The target is molybdopterin converting factor subunit 1 from a Thermoplasmatota archaeon, or possibly one domain of it. The site is a mostly helical surface, rich in glutamate and aspartate, and the binder is a nanobody of 116 residues.

Target sequence: MSEESEVLVKFFASARDIVGKKDLKMEIQQNWKVEDVLETIFKKYPELEEMEDQLLISVNKDRTKKNEVLKDGDEIAVMPPVTGG

Starting nanobody: QVQLVESGGGLVRTGGSLRLSCAASGSISSDHRMKWYRQAPGLQREWIATIYSDGDTVYASSVEGRFTGSRENEETVYLYLNNLEPEDTAVYYCEVRDKGVSESYWGQGTQVTVSS

Predicted structure:
Amino acid sequence: MSEESEVLVKFFASARDIVGKKDLKMEIQQNWKVEDVLETIFKKYPELEEMEDQLLISVNKDRTKKNEVLKDGDEIAVMPPVTGG
Amino acid sequence: QVQLVESGGGLVRTGGSLRLSCAASGSISSDHRMKWYRQAPGLQREWIATIYSDGDTVYASSVEGRFTGSRENEETVYLYLNNLEPEDTAVYYCEVRDKGVSESYWGQGTQVTVSS
């Protein structure tokens, strides 16, 4: 049986414009973190990688979880910063 | 701390080829990526290629098919510039950054000049 898990990546504002869609379902492997999902996305959408330093990332609406191992059904939000902070 | 040195630039005729090198020194992660940019006078810096730690390479459409990136090892990548045109004249820069980290390091650049 496949041991693959799946996450939902949501794109907002200019990140959505670059990717051309508001969300993307992605299969992940065991022990993947957000950084592995982002690298996969950046290989397809290098313009999004060019703004990487400005992106705000959350997992299930929690920014403190971006360095934790992802689980099946996790939602990753990719948000560029807002002006004014 | 990481230091980058680009090399291999020079003067070449239209239709010619060059190989650029980017060599990193210092503490560099095994999962970094190295990126090539160029900047012509009066223009904004343009991303042209990314070479990932696993050797996968992604190109800007402006150079795809003419430029080839490759990784020699963890510290060194190349950019092969083929079928060069005067419009490719620029300073070529290398950037390195680790996966998941926002900080990056840049080289000083190497000049490529393509004459007609």
């Amino acid at each position: 049986m496949s041991e693959e898990s799946e996450v939902l990546v949501k794109f907002f504002a200019s990140a959505r414009d670059i990717v051309g869609k508001k969300d993307l379902k992605m299969e992940i492997q065991q022990n993947w973190k957000v950084e592995d999902v982002l690298e996969t996305i950046f290989k397809k959408y290098p313009e999004l990688e060019e703004m990487e330093d400005q992106l705000l990332i959350s997992v299930n609406k929690d920014r403190t979880k971006k360095n934790e191992v992802l689980k099946d059904g996790d939602e990753i939000a990719v948000m560029p910063p807002v002006t004014g902070g | 701390q990481v230091q980058l040195v680009e090399s291999g630039g020079g003067l070449v005729r239209t239709g010619g080829s060059l190989r650029l090198s980017c060599a990193a020194s210092g503490s560099i992660s095994s999962d970094h990526r190295m990126k090539w940019y160029r900047q012509a006078p009066g223009l904004q810096r343009e991303w042209i290629a990314t070479i990932y730690s696993d050797g996968d390479t992604v190109y800007a459409s402006s150079v795809e098919g003419r430029f080839t990136g490759s990784r020699e090892n963890e510290e060194t990548v190349y950019l092969y510039l083929n079928n060069l045109e005067p419009e490719d004249t620029a300073v070529y820069y290398c950037e390195v950054r680790d996966k998941g980290v926002s900080e990056s390091y840049w080289g000083q650049g190497t000049q490529v000049t393509v004459s007609s």

Numbering runs sequentially along each chain and follows no antibody scheme. The structures and binding effects here all come from computation, and none has been measured.

The target's helices present the acidic E35, D36, E39, E49, E50, E52 and D53, along with F42, K43 and P46, while its K33 sits in a loop. Each candidate carries one or two swaps in the nanobody and is compared with the parent sequence, the best design up to that point.

We begin in CDR3 with K99V/G100P. K99 lies against the target's E35 and E39 and forms salt bridges with D36 and E39, while G100 only grazes E35. Predicted affinity is lower, and the complex cannot be modelled reliably. Losing a positive charge among these carboxylates is a plausible cause, but proline also constrains the loop, and the two effects cannot be separated.

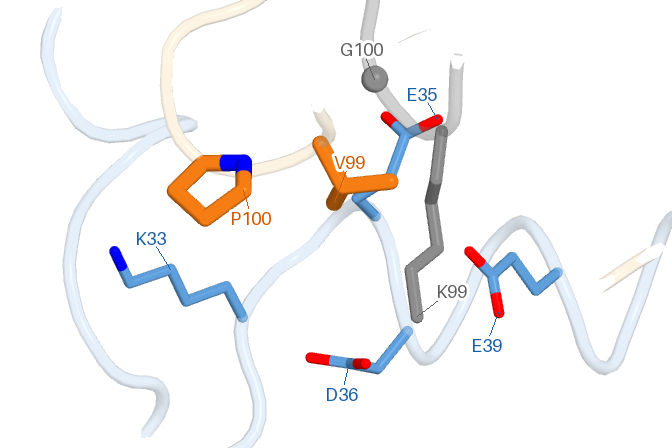
K99V/G100P near the target's K33, E35, D36 and E39, with old side chains in gray, new ones in orange and target residues in blue. In every panel, a dashed line is a polar contact in that particular model; the text counts only contacts that most of the models share.

G100A on its own adds a methyl group to the glycine that brushes the target's E35. Predicted affinity is essentially unchanged. A100 makes no lasting contact. Elsewhere, the binder's R33 gains a salt bridge to E35 and rests against E39, while its D31 comes close to the like-charged D36, so gains and costs may cancel.

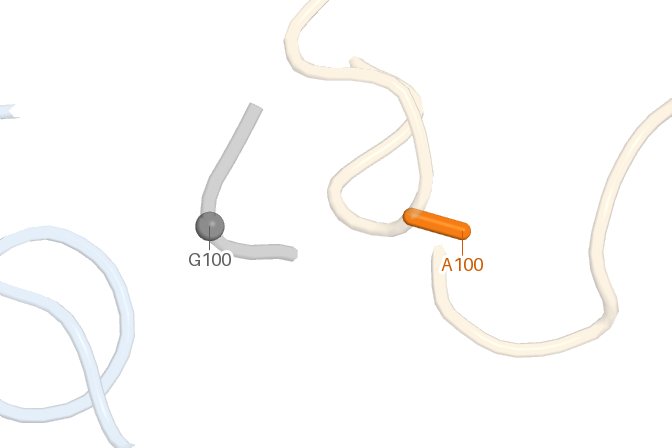
G100A, with no target residue near enough to be drawn.

The next candidate, G100A/S102D, also replaces a CDR3 serine that lightly touches the target's D53. Again, predicted affinity stays about where it was. The binder's R33 and D31 shift as they did with G100A alone, and D102 sits near the target's E35. That pairing of negative charges carries no evident cost.

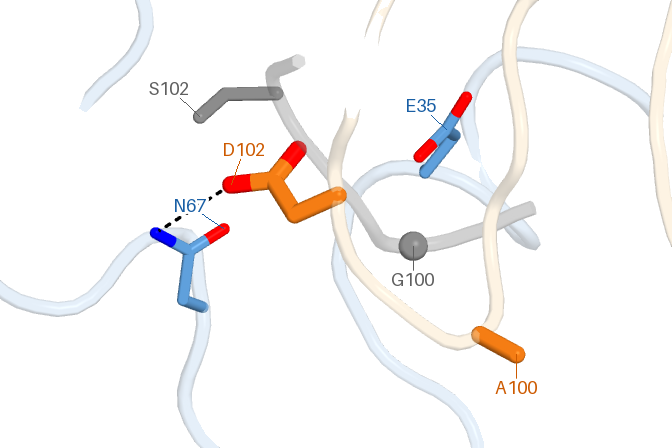
G100A/S102D with the target's E35 and N67.

R33N/Y52M alters CDR1 and CDR2 together. R33 leans on the target's E49 and forms salt bridges with E49 and E52, while Y52 lies across E39 and K43 and hydrogen-bonds to E49. Predicted affinity is far lower, and no dependable binding geometry emerges. Asparagine lacks the arginine's charge and methionine lacks the tyrosine's ring and hydroxyl, so either swap could be responsible.

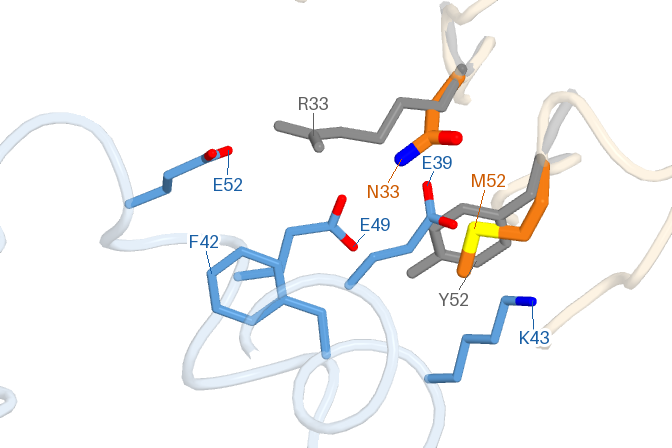
R33N/Y52M with the target's E39, F42, K43, E49 and E52.

R33I changes only the arginine that pairs with the target's E49 and E52, putting a branched hydrocarbon in its place. The result is a much lower predicted affinity, with the nanobody's placement uncertain. This time the loss belongs to position 33, probably because isoleucine offers the surrounding glutamates neither charge nor hydrogen bonds.

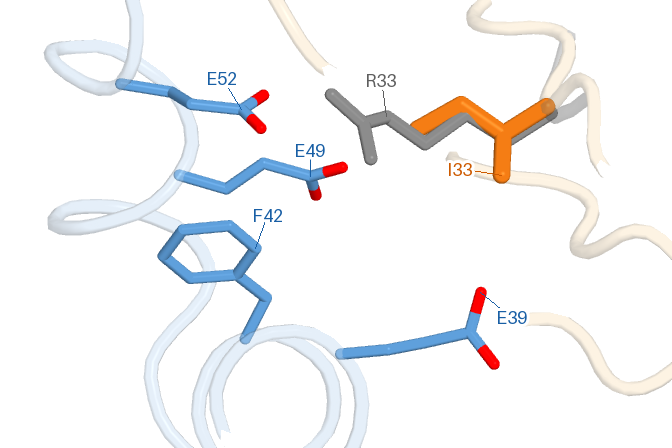
R33I with the target's E39, F42, E49 and E52.

With R33L, the same salt-bridging arginine becomes leucine, which branches farther from the backbone. Predicted affinity is again far lower, and the model finds no convincing way to dock it. Two differently shaped hydrophobic residues fare alike, which suggests that this arrangement needs the arginine's charge and reach.

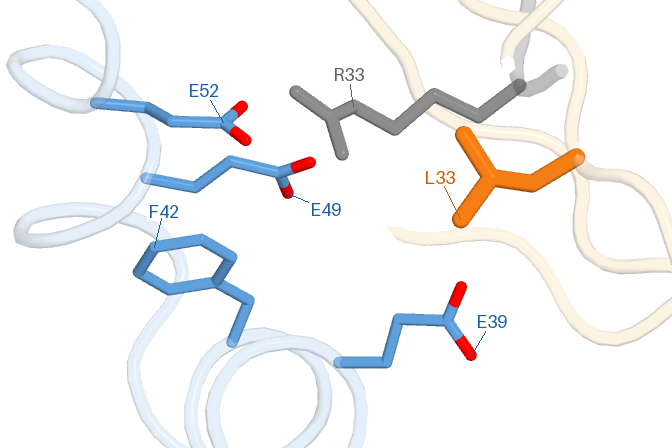
R33L with the target's E39, F42, E49 and E52.

R97H replaces a CDR3 arginine that forms salt bridges with the target's E52 and D53. There is little change in predicted affinity. H97 hydrogen-bonds to E35 instead, while the binder's R33 loses its salt bridge to E49 and framework W47 comes off P46. A different polar link to the acidic surface may be enough to compensate.

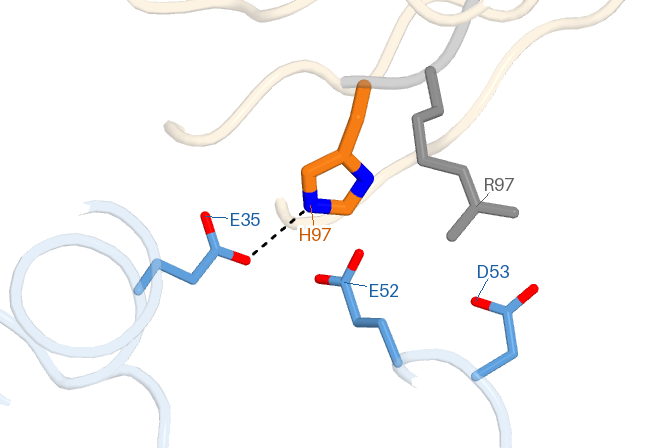
R97H with the target's E35, E52 and D53.

In CDR2, V58T exchanges a methyl for a hydroxyl on a side chain that sits against the target's K43 and P46. Predicted affinity is higher. T58 keeps that packing and adds a hydrogen bond to E49, and the binder's R33 now also lies against E39 and pairs with its charge. Threonine is nearly the shape of valine, so it probably gains a polar partner without spoiling the fit. This is the first candidate to be kept, and it becomes the parent sequence.

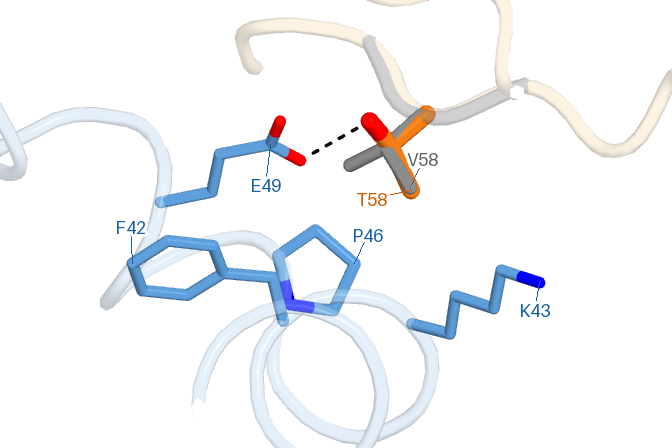
V58T with the target's F42, K43, P46 and E49.

On that background comes D56V/G100A. D56 in CDR2 both rests on the target's K43 and forms a salt bridge with it, whereas G100 has no regular partner. The pair gives a higher predicted affinity. V56 still lies against K43, A100 remains free of the target, and the binder's K99 gains packing against E39. Valine may suit the hydrocarbon stem of the lysine while removing a negative charge from a binder facing an acidic surface. G100A made little difference earlier, which points toward D56V, although that swap is never tested alone. Both are carried forward.

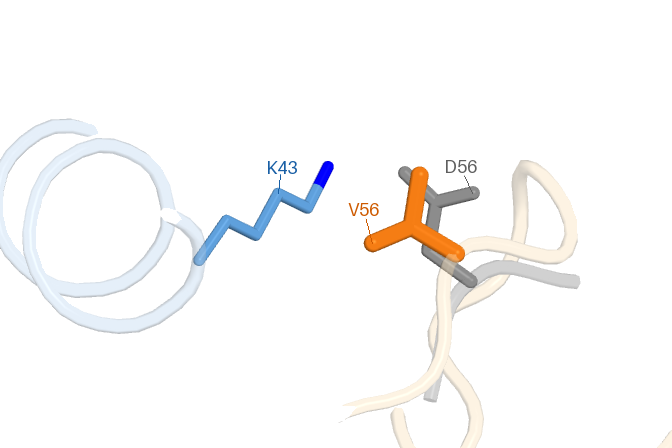
D56V beside the target's K43.

D31Q/R33K returns to CDR1. D31 is near the target's like-charged D36, and R33 at this stage bridges to E35, E39, E49 and E52 and lies against E39. Predicted affinity comes out lower. Q31 makes no consistent contact, the binder's new K33 retains only the link to E52, and its K99 loses the packing on E39. Lysine probably cannot span the carboxylates as arginine's broad guanidinium group does, though a contribution from D31Q cannot be excluded.

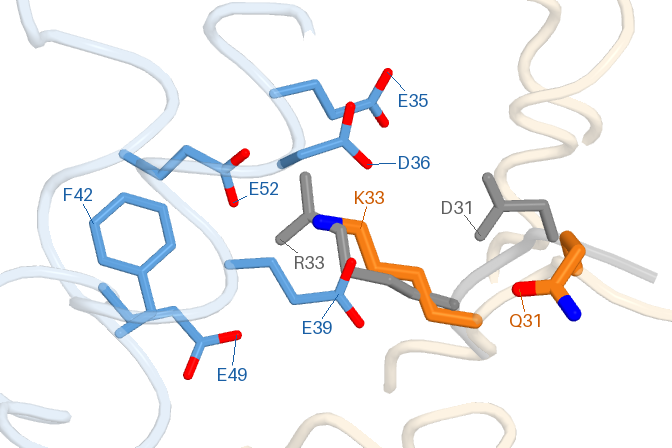
D31Q/R33K with the target's E35, D36, E39, F42, E49 and E52.

D54S removes the CDR2 carboxylate that pairs with the target's K43. This lowers predicted affinity. S54 has no stable contact, so the lost salt bridge is the likely reason. With valine at 56, D54 is the remaining charge partner for that lysine, and an acidic residue appears useful here despite the target's overall negative charge.

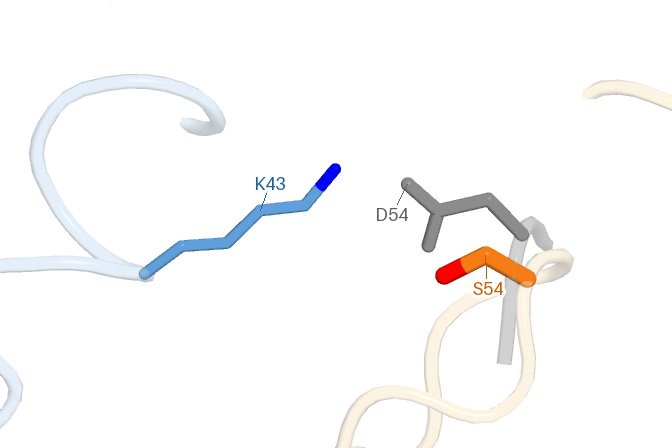
D54S beside the target's K43.

R97S puts a small polar side chain in place of the arginine bridging to the target's E52 and D53. Predicted affinity is lower than the parent's. S97 no longer engages the target, and the binder's R33 loses its hold on E35 and E39. Histidine was tolerated here in an earlier background, so the position may need enough length to reach a carboxylate more than it needs arginine specifically.

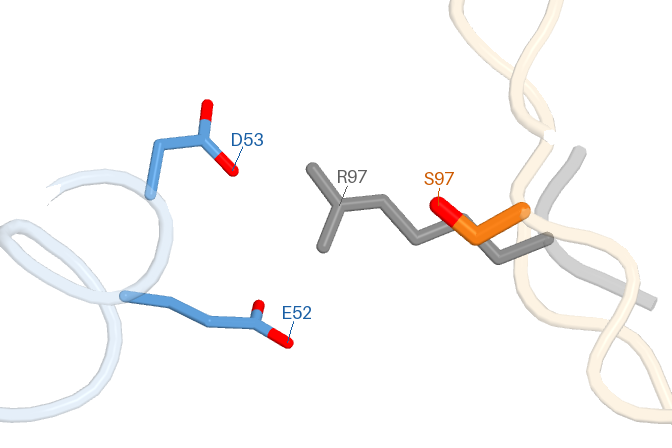
R97S with the target's E52 and D53.

V56L lengthens the side chain resting on the target's K43 by one carbon. The candidate has a lower predicted affinity. L56 still lies against K43, so the contacts do not explain the difference. Valine's compact shape may simply fit this part of the loop better.

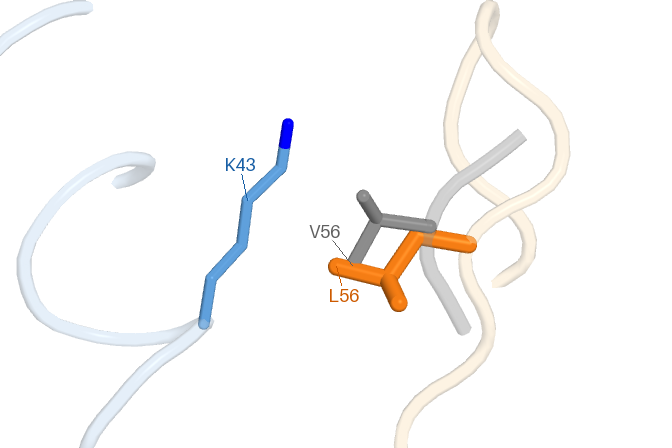
V56L beside the target's K43.

V56W/T58K enlarges two CDR2 residues. Both touch the target's K43, and T58 also contacts P46 and hydrogen-bonds to E49. Here predicted affinity is far lower, with no trustworthy model of the complex. Tryptophan could crowd the interface, and lysine removes the threonine hydroxyl while bringing a positive charge near K43. Their shares of the loss are unknown.

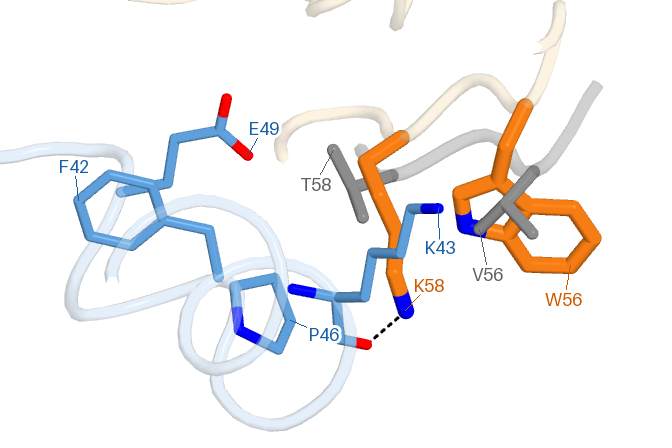
V56W/T58K with the target's F42, K43, P46 and E49.

T57I/S104D changes a residue in CDR2 and another in CDR3, neither of which has a steady contact with the target. Predicted affinity is higher. The new side chains also stay out of contact, but the interface rearranges. Framework S61 gains a backbone hydrogen bond to the target's E50, and R97 gains a salt bridge to E35, while the binder's R33 gives up its bridges to E35 and E49 and its packing on E39. The effect is presumably indirect, perhaps through loop conformation, and cannot be assigned to either swap. Both join the parent sequence.

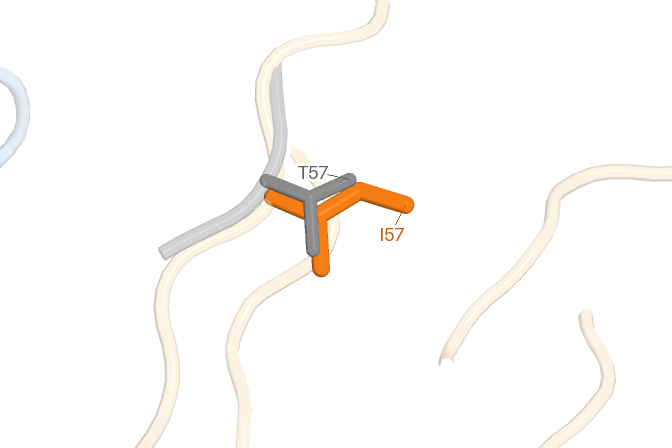
T57I, with no target residue close enough to be shown.

S102D is now tried alone, where the serine just brushes the target's K33. Predicted affinity holds roughly level. D102 forms no persistent contact, even with that lysine nearby, which suggests that the position is peripheral. The parent sequence is retained.

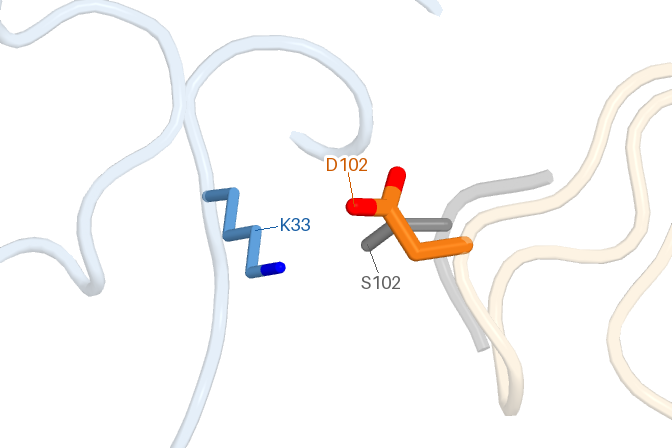
S102D near the target's K33.

In R33N/D54K, the arginine being replaced only skims the target's E39 in the current parent, while D54 still forms its salt bridge with K43. Predicted affinity is much lower. N33 hydrogen-bonds to E39, and K54 finds no lasting partner. Reversing the charge beside K43 is a likely cost, consistent with D54S, but every earlier candidate that replaced R33 also lost ground, so both swaps may contribute.

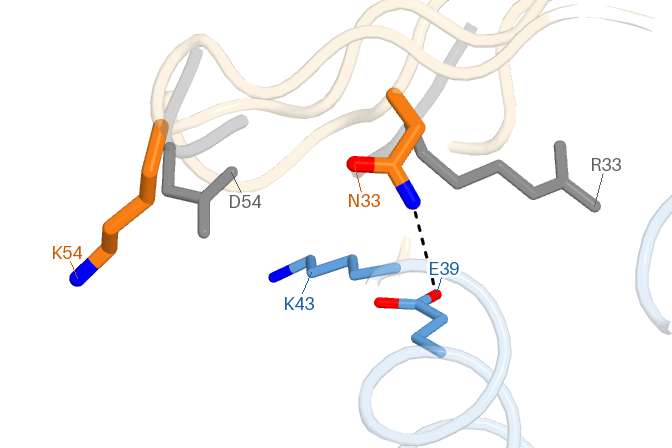
R33N/D54K with the target's E39 and K43.

The best design overall is the parent that emerged from T57I/S104D, carrying D56V/T57I/V58T/G100A/S104D relative to the start. Its predicted affinity is far higher than the starting nanobody's, and its interface is modelled with moderate confidence.

Final sequence: QVQLVESGGGLVRTGGSLRLSCAASGSISSDHRMKWYRQAPGLQREWIATIYSDGVITYASSVEGRFTGSRENEETVYLYLNNLEPEDTAVYYCEVRDKAVSEDYWGQGTQVTVSS

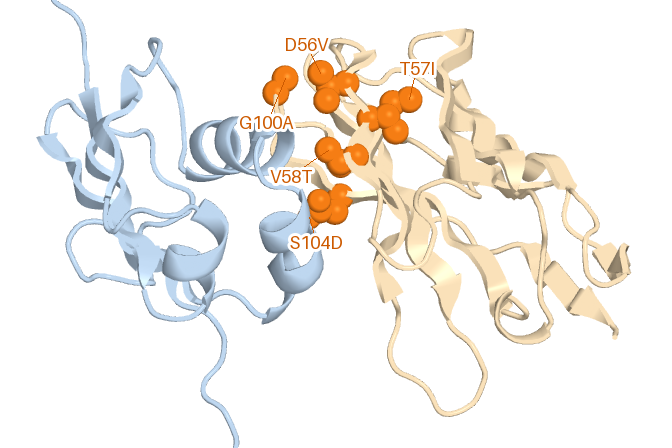
The final complex, with the target in pale blue, the nanobody in pale orange and side chains that differ from the start as orange spheres.

For this target, the predictions favor a binder that meets the acidic helices with long, positively charged side chains. In the final model, the binder's K99 pairs with the target's D36 and E39, its R97 with E35, and its K35 with E52. Arginine is also preferred at binder position 33, although its direct contact is slight in that model.

Around the target's K43 and P46, the preference is for a close fit from CDR2: aspartate at 54 to pair with the lysine, a compact valine at 56 to lie against it, and threonine at 58 to touch P46 while hydrogen-bonding to E49. The binder's Y52 spans E39 and K43 and, like its T50, also hydrogen-bonds to E49. From the framework, W47 covers E49 and E50, and S61 hydrogen-bonds to E50.

The predictions argue against hydrophobic residues at binder position 33, loss of the negative charge at 54, a side chain as short as serine at 97, and extra bulk at 56. Alanine at 100 and aspartate at 102 are tolerated, and positions outside the contact surface deserve attention too, since the swaps at 57 and 104 together raise predicted affinity without steadily touching the target.